Interviewer: Which surface of the target does this binder cover?

Designer: A stretch of helix and loop near the N-terminus of a DUF6415 family natural product biosynthesis protein from Streptomyces bambusae, where charged and hydrophobic side chains mix. Every structure and outcome here is computed, not measured.

Interviewer: The target sequence is: MCTQNDPHSAEELIERALVSYELMPSAEVIAGITDGLITQGRGLVPVVEGMRKEDRRIEGAVRDWERLVVGGPADHPLGNWSHCRGLARVVRTMLRATRGELPPYVPTAVSDLPMMSFSRWPTP

The starting nanobody, numbered sequentially, is: QVKLEESGGGLVQAGGSLRLSCAASGSTSSLGIMGWFRQAPGKEREFVADIGRSGRTTYYADSVKGRFTIYRDNYKNTVYLQMNSLKPEDTAVYYCNAEDLELERSYWGQGTQVTVSS

Backbone model:
Amino acid sequence: MCTQNDPHSAEELIERALVSYELMPSAEVIAGITDGLITQGRGLVPVVEGMRKEDRRIEGAVRDWERLVVGGPADHPLGNWSHCRGLARVVRTMLRATRGELPPYVPTAVSDLPMMSFSRWPTP
Amino acid sequence: QVKLEESGGGLVQAGGSLRLSCAASGSTSSLGIMGWFRQAPGKEREFVADIGRSGRTTYYADSVKGRFTIYRDNYKNTVYLQMNSLKPEDTAVYYCNAEDLELERSYWGQGTQVTVSS
């Protein structure tokens, strides 16, 4: 049971995590967004649990969630920022699933390098 | 495409006030964070303030806290920066920024000059 009134909604946390990569905020802000995204994701996983069997997008998002939470950030200077952004993308997917707002399927693997963006639809 | 148009810059004496405006036009429905950066001659561009889509969450650089207030009107797709108690060190070109949530793309205005005389 969650009784905490969180002043930052999942949408607010997502939008701050998904600013352009080069606009990385301070380490303190990244940690705050990450903690908030973890809290939001923990609340969303049970809500989407029944949807996993029927929607590969939701199954993929929950699996990516588990991988990110268990694995944590990579051990390098930008690891915390990349981890925060990955969490934001999977929380966004789970949030949209609870609202019936998921877009057509897109691979969930994401690169934050400028030359490697995978947010587009795959070509048939 | 989103176009950002700043206005409200100018010359003001130290201790004075200015309000900057930045109107967004075009495909604005997926814009999230909007905010302001500034660049003084010979210095790197620095963050000033930003505000989330809901208008409820704001961040400020330490150098402007308590003096500057950011707010937005989503009906007009416009963000404002109220600048009070201006100091000569606030002199800079102020740039509006908007971040597209779906495309993860930054948009920037052309900048508006703010000059604070002693």

Tell me if Tyr59Ile + Glu104Gly is predicted to compromise binding.

Designer: Yes, predicted binding is compromised. In the binder's CDR2, Tyr59 lies against target Arg16 and Val29, while CDR3's Glu104 forms salt bridges with target Arg85 and Arg89. The variant has no reliable pose, and either loss could be responsible.

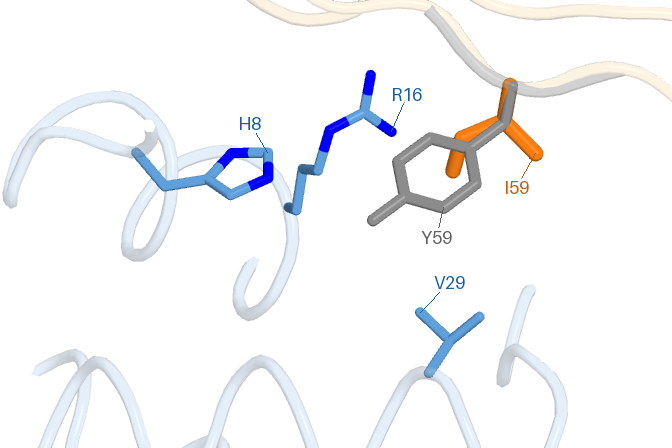
Tyr59Ile overlaid on the earlier pose near target His8, Arg16 and Val29, with the old side chain gray, the new orange and the target's residues blue. In every panel, a dashed line is a polar contact in that particular model; the discussion ignores those that don't recur across predictions.

Interviewer: Weaker or stronger: the binder with Gly32Arg + Thr57Lys?

Designer: Weaker, by prediction, with no settled placement. CDR1's Gly32 only grazes target Glu15, but CDR2's Thr57 touches target Glu12 and hydrogen-bonds to Arg16. Two long, positive side chains may crowd this patch.

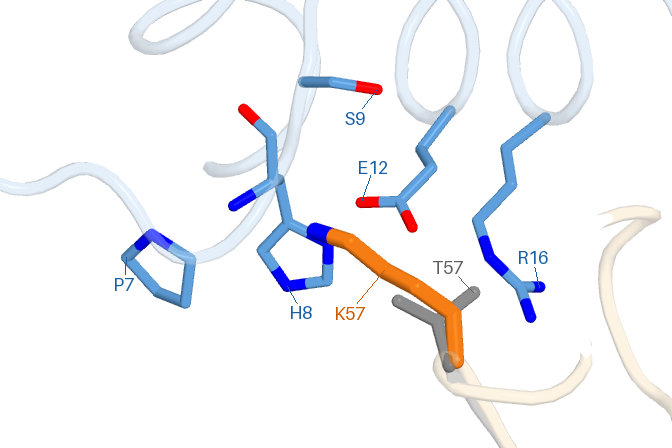
Thr57Lys overlaid on the earlier pose near target His8, Glu12 and Arg16.

Interviewer: Is the Glu99Tyr + Leu101Ser variant a poorer binder?

Designer: No, it is predicted to be far better, and becomes the best design so far. In CDR3, Tyr99 gives up glutamate's hydrogen bonds to target Ser20 but covers Val19, Ser20 and Leu23, a patch that plausibly suits a ring. Ser101 loses leucine's contacts with target Glu15 and Arg92. The pose shifts, bringing binder Phe47 against target Pro25 and breaking salt bridges to target Arg85 and Arg96, so neither substitution earns sole credit.

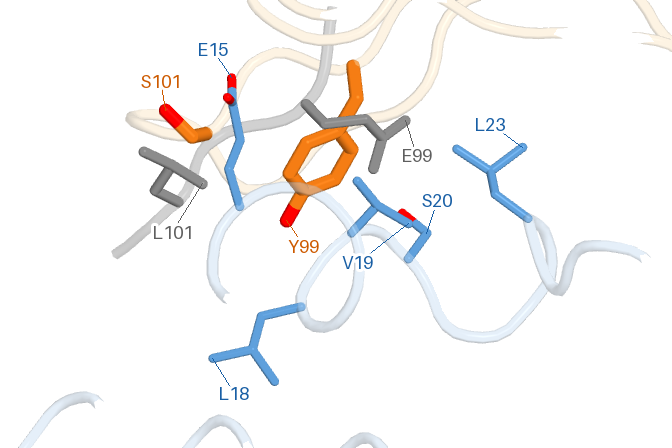
Glu99Tyr + Leu101Ser beside target Glu15, Val19, Ser20 and Leu23.

Interviewer: Evaluate Asp50Ala + Thr57Ile: better binder, worse binder, or equivalent?

Designer: A much worse binder in the model, with no dependable pose. Alanine cannot keep the salt bridge from CDR2's Asp50 to target Arg16, nor isoleucine the hydrogen bond Thr57 now makes with target Glu12.

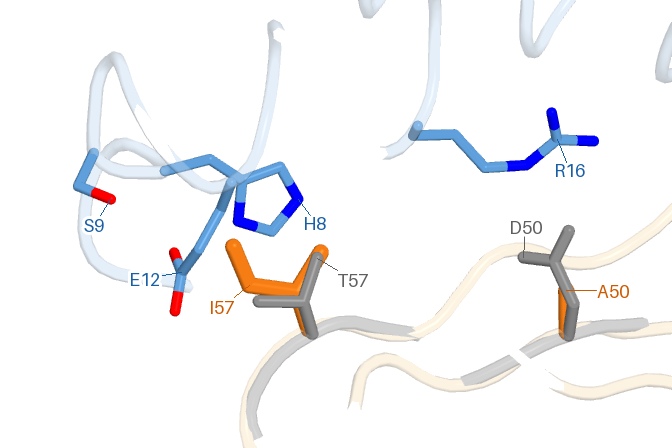
Asp50Ala + Thr57Ile overlaid on the earlier pose near target Glu12 and Arg16.

Interviewer: What happens to affinity when Tyr59Lys + Tyr99Lys is introduced?

Designer: Predicted affinity falls sharply, and the pose becomes uncertain. Binder Tyr59 now spans target His8, Arg16, Val29 and Ile33. Lysines probably replace both rings poorly, bringing charge to partly hydrophobic surfaces.

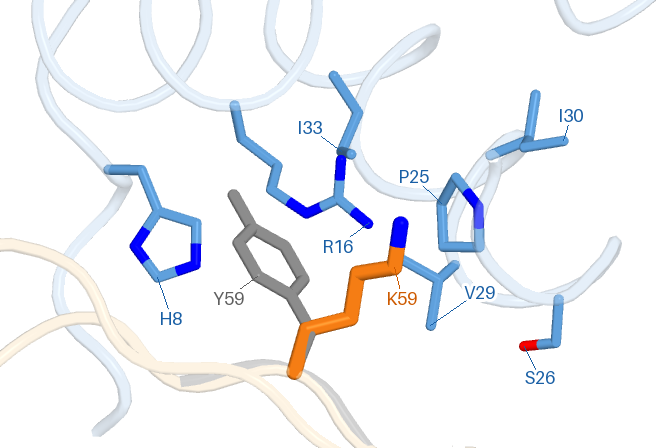
Tyr59Lys overlaid on the earlier pose near target His8, Arg16, Val29 and Ile33.

Interviewer: Would Tyr59Leu + Ser106Arg likely compromise the binder's hold?

Designer: Yes, severely, the prediction says, and no convincing pose emerges. Leucine offers less surface than Tyr59, while arginine adds bulk where CDR3's Ser106 merely brushes target Ser20, Glu22 and Leu23.

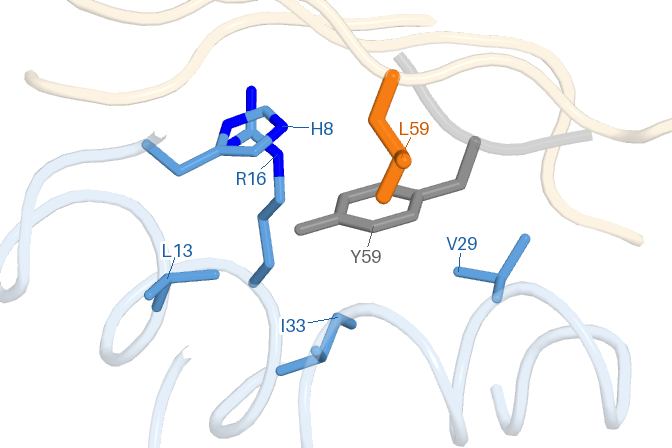
Tyr59Leu beside target His8, Arg16, Val29 and Ile33.

Interviewer: Tell me if Thr57Ile + Tyr99Phe compromises binding.

Designer: Yes, predicted binding suffers greatly, with no trustworthy placement. Each substitution removes a hydroxyl, including the one Thr57 can offer target Glu12. Both designs containing Ile57 fare badly, though neither isolates it.

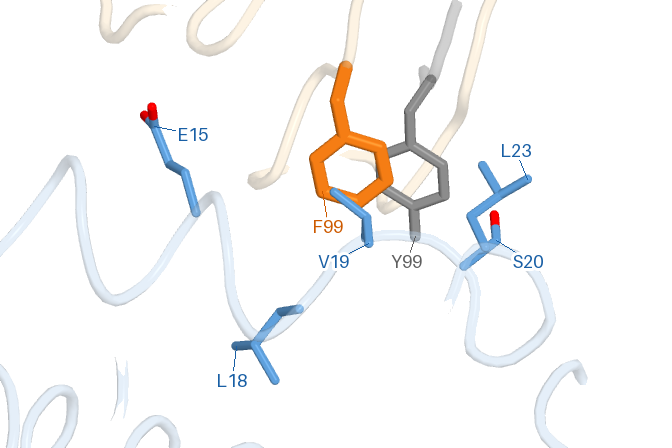
Tyr99Phe beside target Val19, Ser20 and Leu23.

Interviewer: Weaker or stronger: the binder with Tyr59Phe + Tyr99Arg?

Designer: Much weaker, as modelled, and the pose is unresolved. Phenylalanine keeps a ring at 59, so I suspect arginine's charge against target Val19 and Leu23, though the lost hydroxyl could matter too.

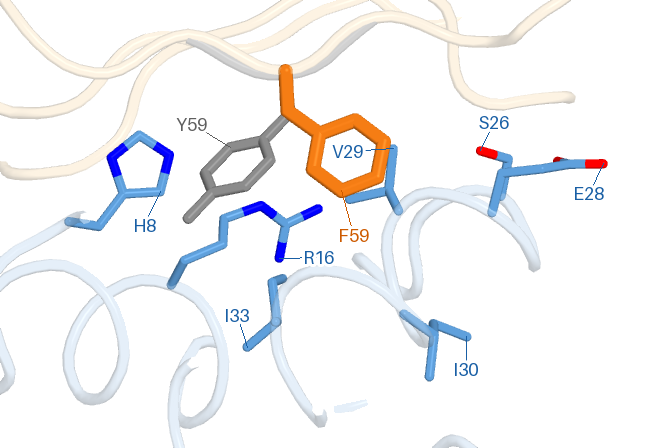
Tyr59Phe overlaid on the earlier pose near target His8, Arg16 and Val29.

Interviewer: Is the Arg53Lys + Tyr59Trp variant a poorer binder?

Designer: No, it is predicted to bind better, and both substitutions carry forward. In CDR2, Lys53 makes a backbone hydrogen bond with target Glu15, which Arg53 hardly reached. Trp59 loses target His8 but keeps Arg16, Val29 and Ile33. Its broader ring may suit both the arginine's flat face and the hydrophobic pair.

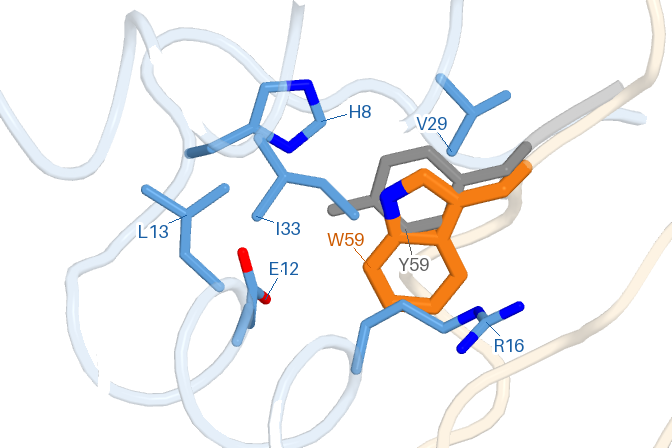
Tyr59Trp beside target Arg16, Val29 and Ile33.

Interviewer: Evaluate Gly52Leu + Ser106Val: better, worse, or equivalent?

Designer: A better binder by prediction, and now the best design so far. CDR2's Gly52 only skimmed target Glu15, whereas leucine rests against Glu12 and Glu15, presumably along their carbon stems. Val106 trades serine's hydrogen bond to target Glu22 for packing against Ser20, Glu22 and Leu23. Binder Trp59 reaches target His8, while binder Ile33 leaves target Glu15 and Val19. Filling spare space probably helps.

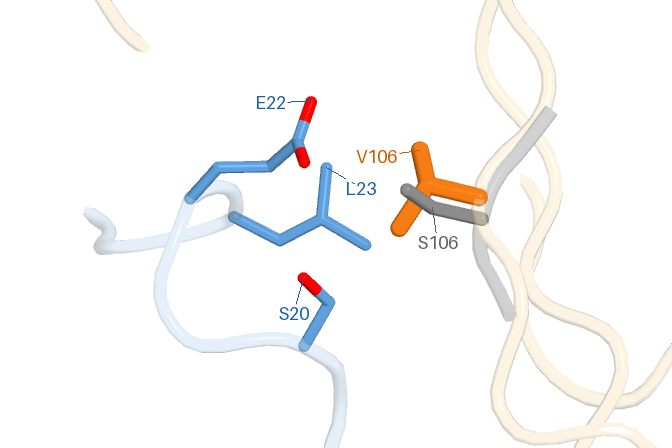
Ser106Val beside target Ser20, Glu22 and Leu23.

Interviewer: What happens to affinity with Asp50Arg + Tyr99Gly?

Designer: Computed affinity drops steeply, with no credible pose. Arg50 would put a positive charge where aspartate pairs with target Arg16, and Gly99 leaves no side chain to cover target Val19 and Leu23.

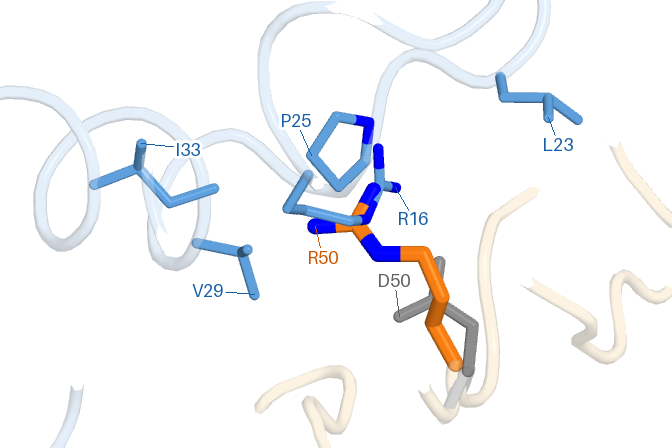
Asp50Arg overlaid on the earlier pose near target Arg16.

Interviewer: Would Ile33Thr + Lys53Arg likely compromise the hold?

Designer: Unlikely; the predicted hold stays about the same, so neither is kept. The binder's CDR1 residue 33 switches from target Arg16 to Val19. Arg53 makes a backbone hydrogen bond with target Glu15, where Lys53 no longer has a steady contact, but binder Tyr99 loses target Leu23. These changes may cancel.

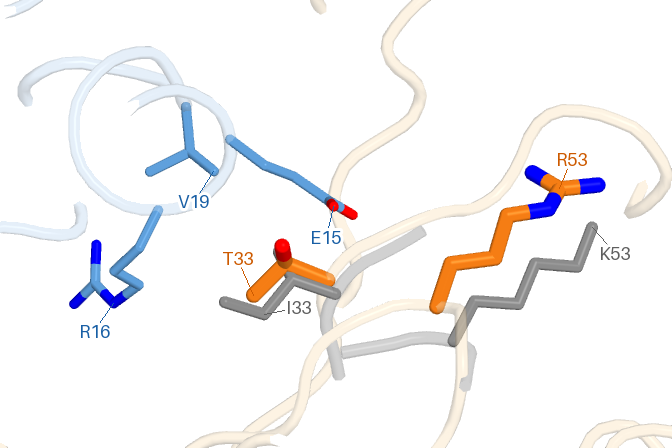
Ile33Thr + Lys53Arg beside target Glu15, Arg16 and Val19.

Interviewer: Tell me if Thr57Asn + Tyr99Phe compromises binding.

Designer: Yes, predicted binding is weaker. Asn57 keeps the hydrogen bond to target Glu12 but loses His8, and Phe99 keeps target Val19 and Ser20 but loses Leu23. The thinner packing may explain it.

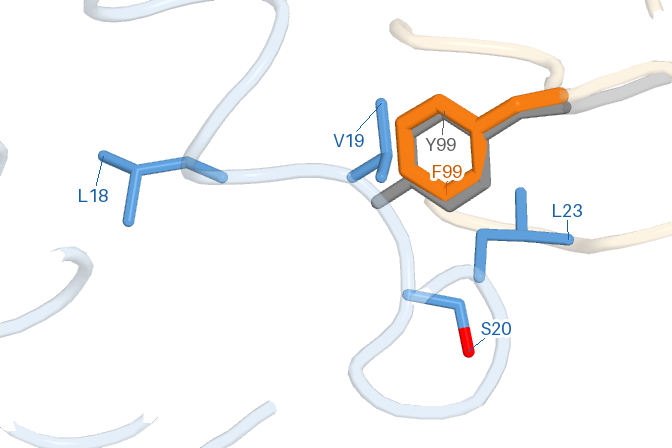
Tyr99Phe beside target Val19, Ser20 and Leu23.

Interviewer: Weaker or stronger: the binder with Leu52Asp + Thr57Glu?

Designer: Far weaker in the prediction, with no firm pose. Two negative charges replace neutral side chains lying against target Glu12 and Glu15, so repulsion is the likely cause.

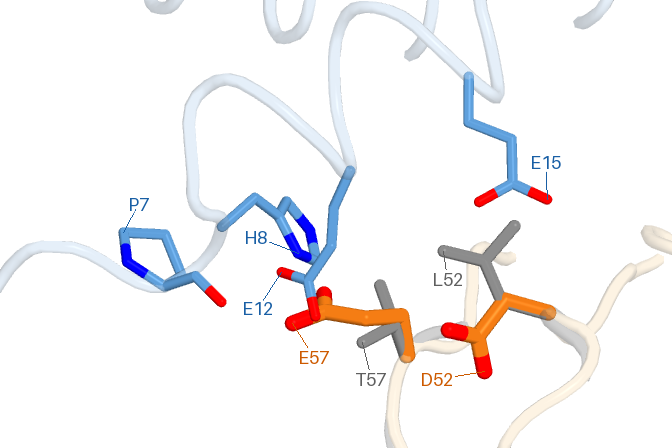
Leu52Asp + Thr57Glu overlaid on the earlier pose near target Glu12 and Glu15.

Interviewer: Is the Thr58Gln + Trp59Glu variant a poorer binder?

Designer: Yes, a far poorer one, as computed. Binder residue 58 stays peripheral, grazing target Arg16 instead of His8. Glu59 still touches target Arg16 and Val29, but loses His8 and forms no salt bridge. Binder Asp50 also loses its packing against Arg16. I infer that an opposite charge cannot replace the ring.

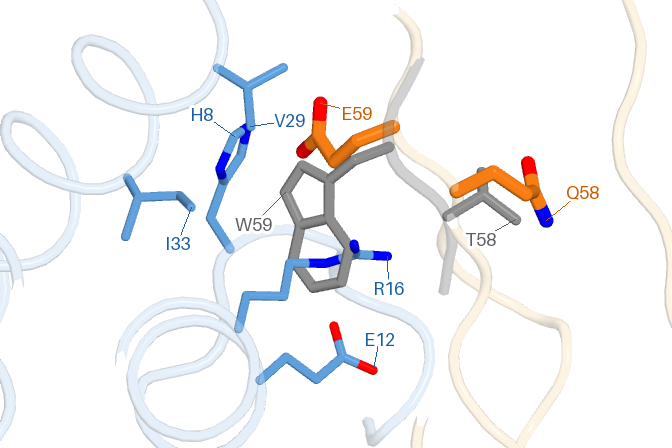
Thr58Gln + Trp59Glu beside target His8, Arg16 and Val29.

Interviewer: Evaluate Ile33Arg + Tyr99Phe: better, worse, or equivalent?

Designer: A much worse binder, by prediction. Binder Arg33 adds contact with target Val19 but brings its positive charge close to Arg16. Phe99 retains all three of tyrosine's partners, so repulsion is the likelier culprit, although every design with Phe99 loses ground.

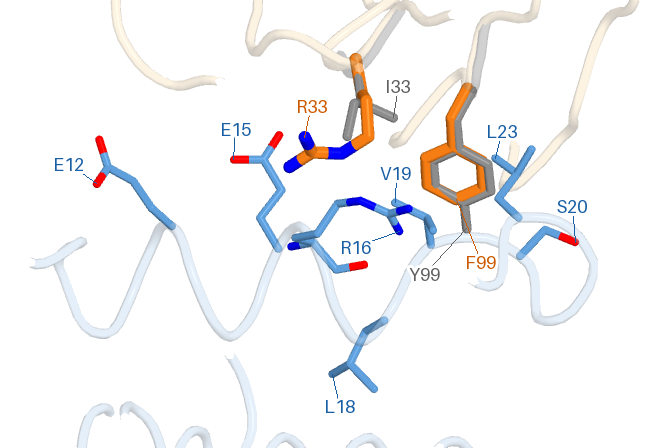
Ile33Arg + Tyr99Phe beside target Arg16, Val19, Ser20 and Leu23.

Interviewer: Which design is best overall?

Designer: The one carrying Gly52Leu + Arg53Lys + Tyr59Trp + Glu99Tyr + Leu101Ser + Ser106Val. It is predicted to bind far better than the starting nanobody, with a confidently modelled interface.

Its sequence is: QVKLEESGGGLVQAGGSLRLSCAASGSTSSLGIMGWFRQAPGKEREFVADILKSGRTTWYADSVKGRFTIYRDNYKNTVYLQMNSLKPEDTAVYYCNAYDSELERVYWGQGTQVTVSS

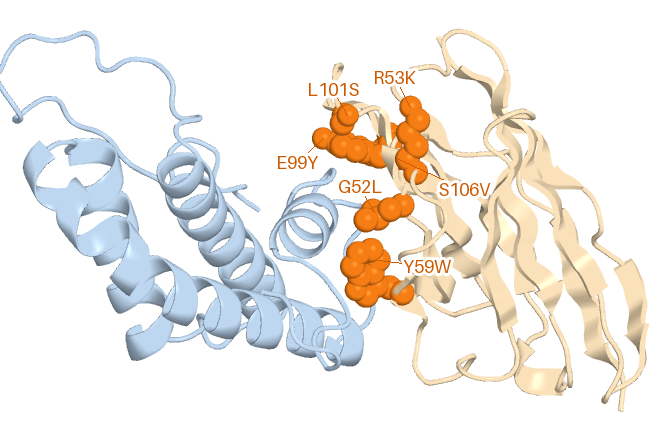
The final complex, with the target pale blue, the binder pale orange and side chains that differ from the start as orange spheres.

Interviewer: What does this target want from a binder?

Designer: The predictions favor surrounding target Arg16 with an acid at binder position 50, a large aromatic at 59 and an uncharged residue at 33. Near target Glu12 and Glu15, they favor leucine at 52 and small, hydrogen-bonding threonine at 57. The target's Val19 to Leu23 loop suits tyrosine at 99 and compact valine at 106, supported by binder Phe37, Asn97 and Trp108 around Leu23, while binder Phe47 covers target Pro25.

They disfavor positive charges beside target Arg16, acids facing its Glu12 and Glu15, and giving up either ring at binder positions 59 and 99. Because substitutions always come in pairs, each single-position preference remains an inference.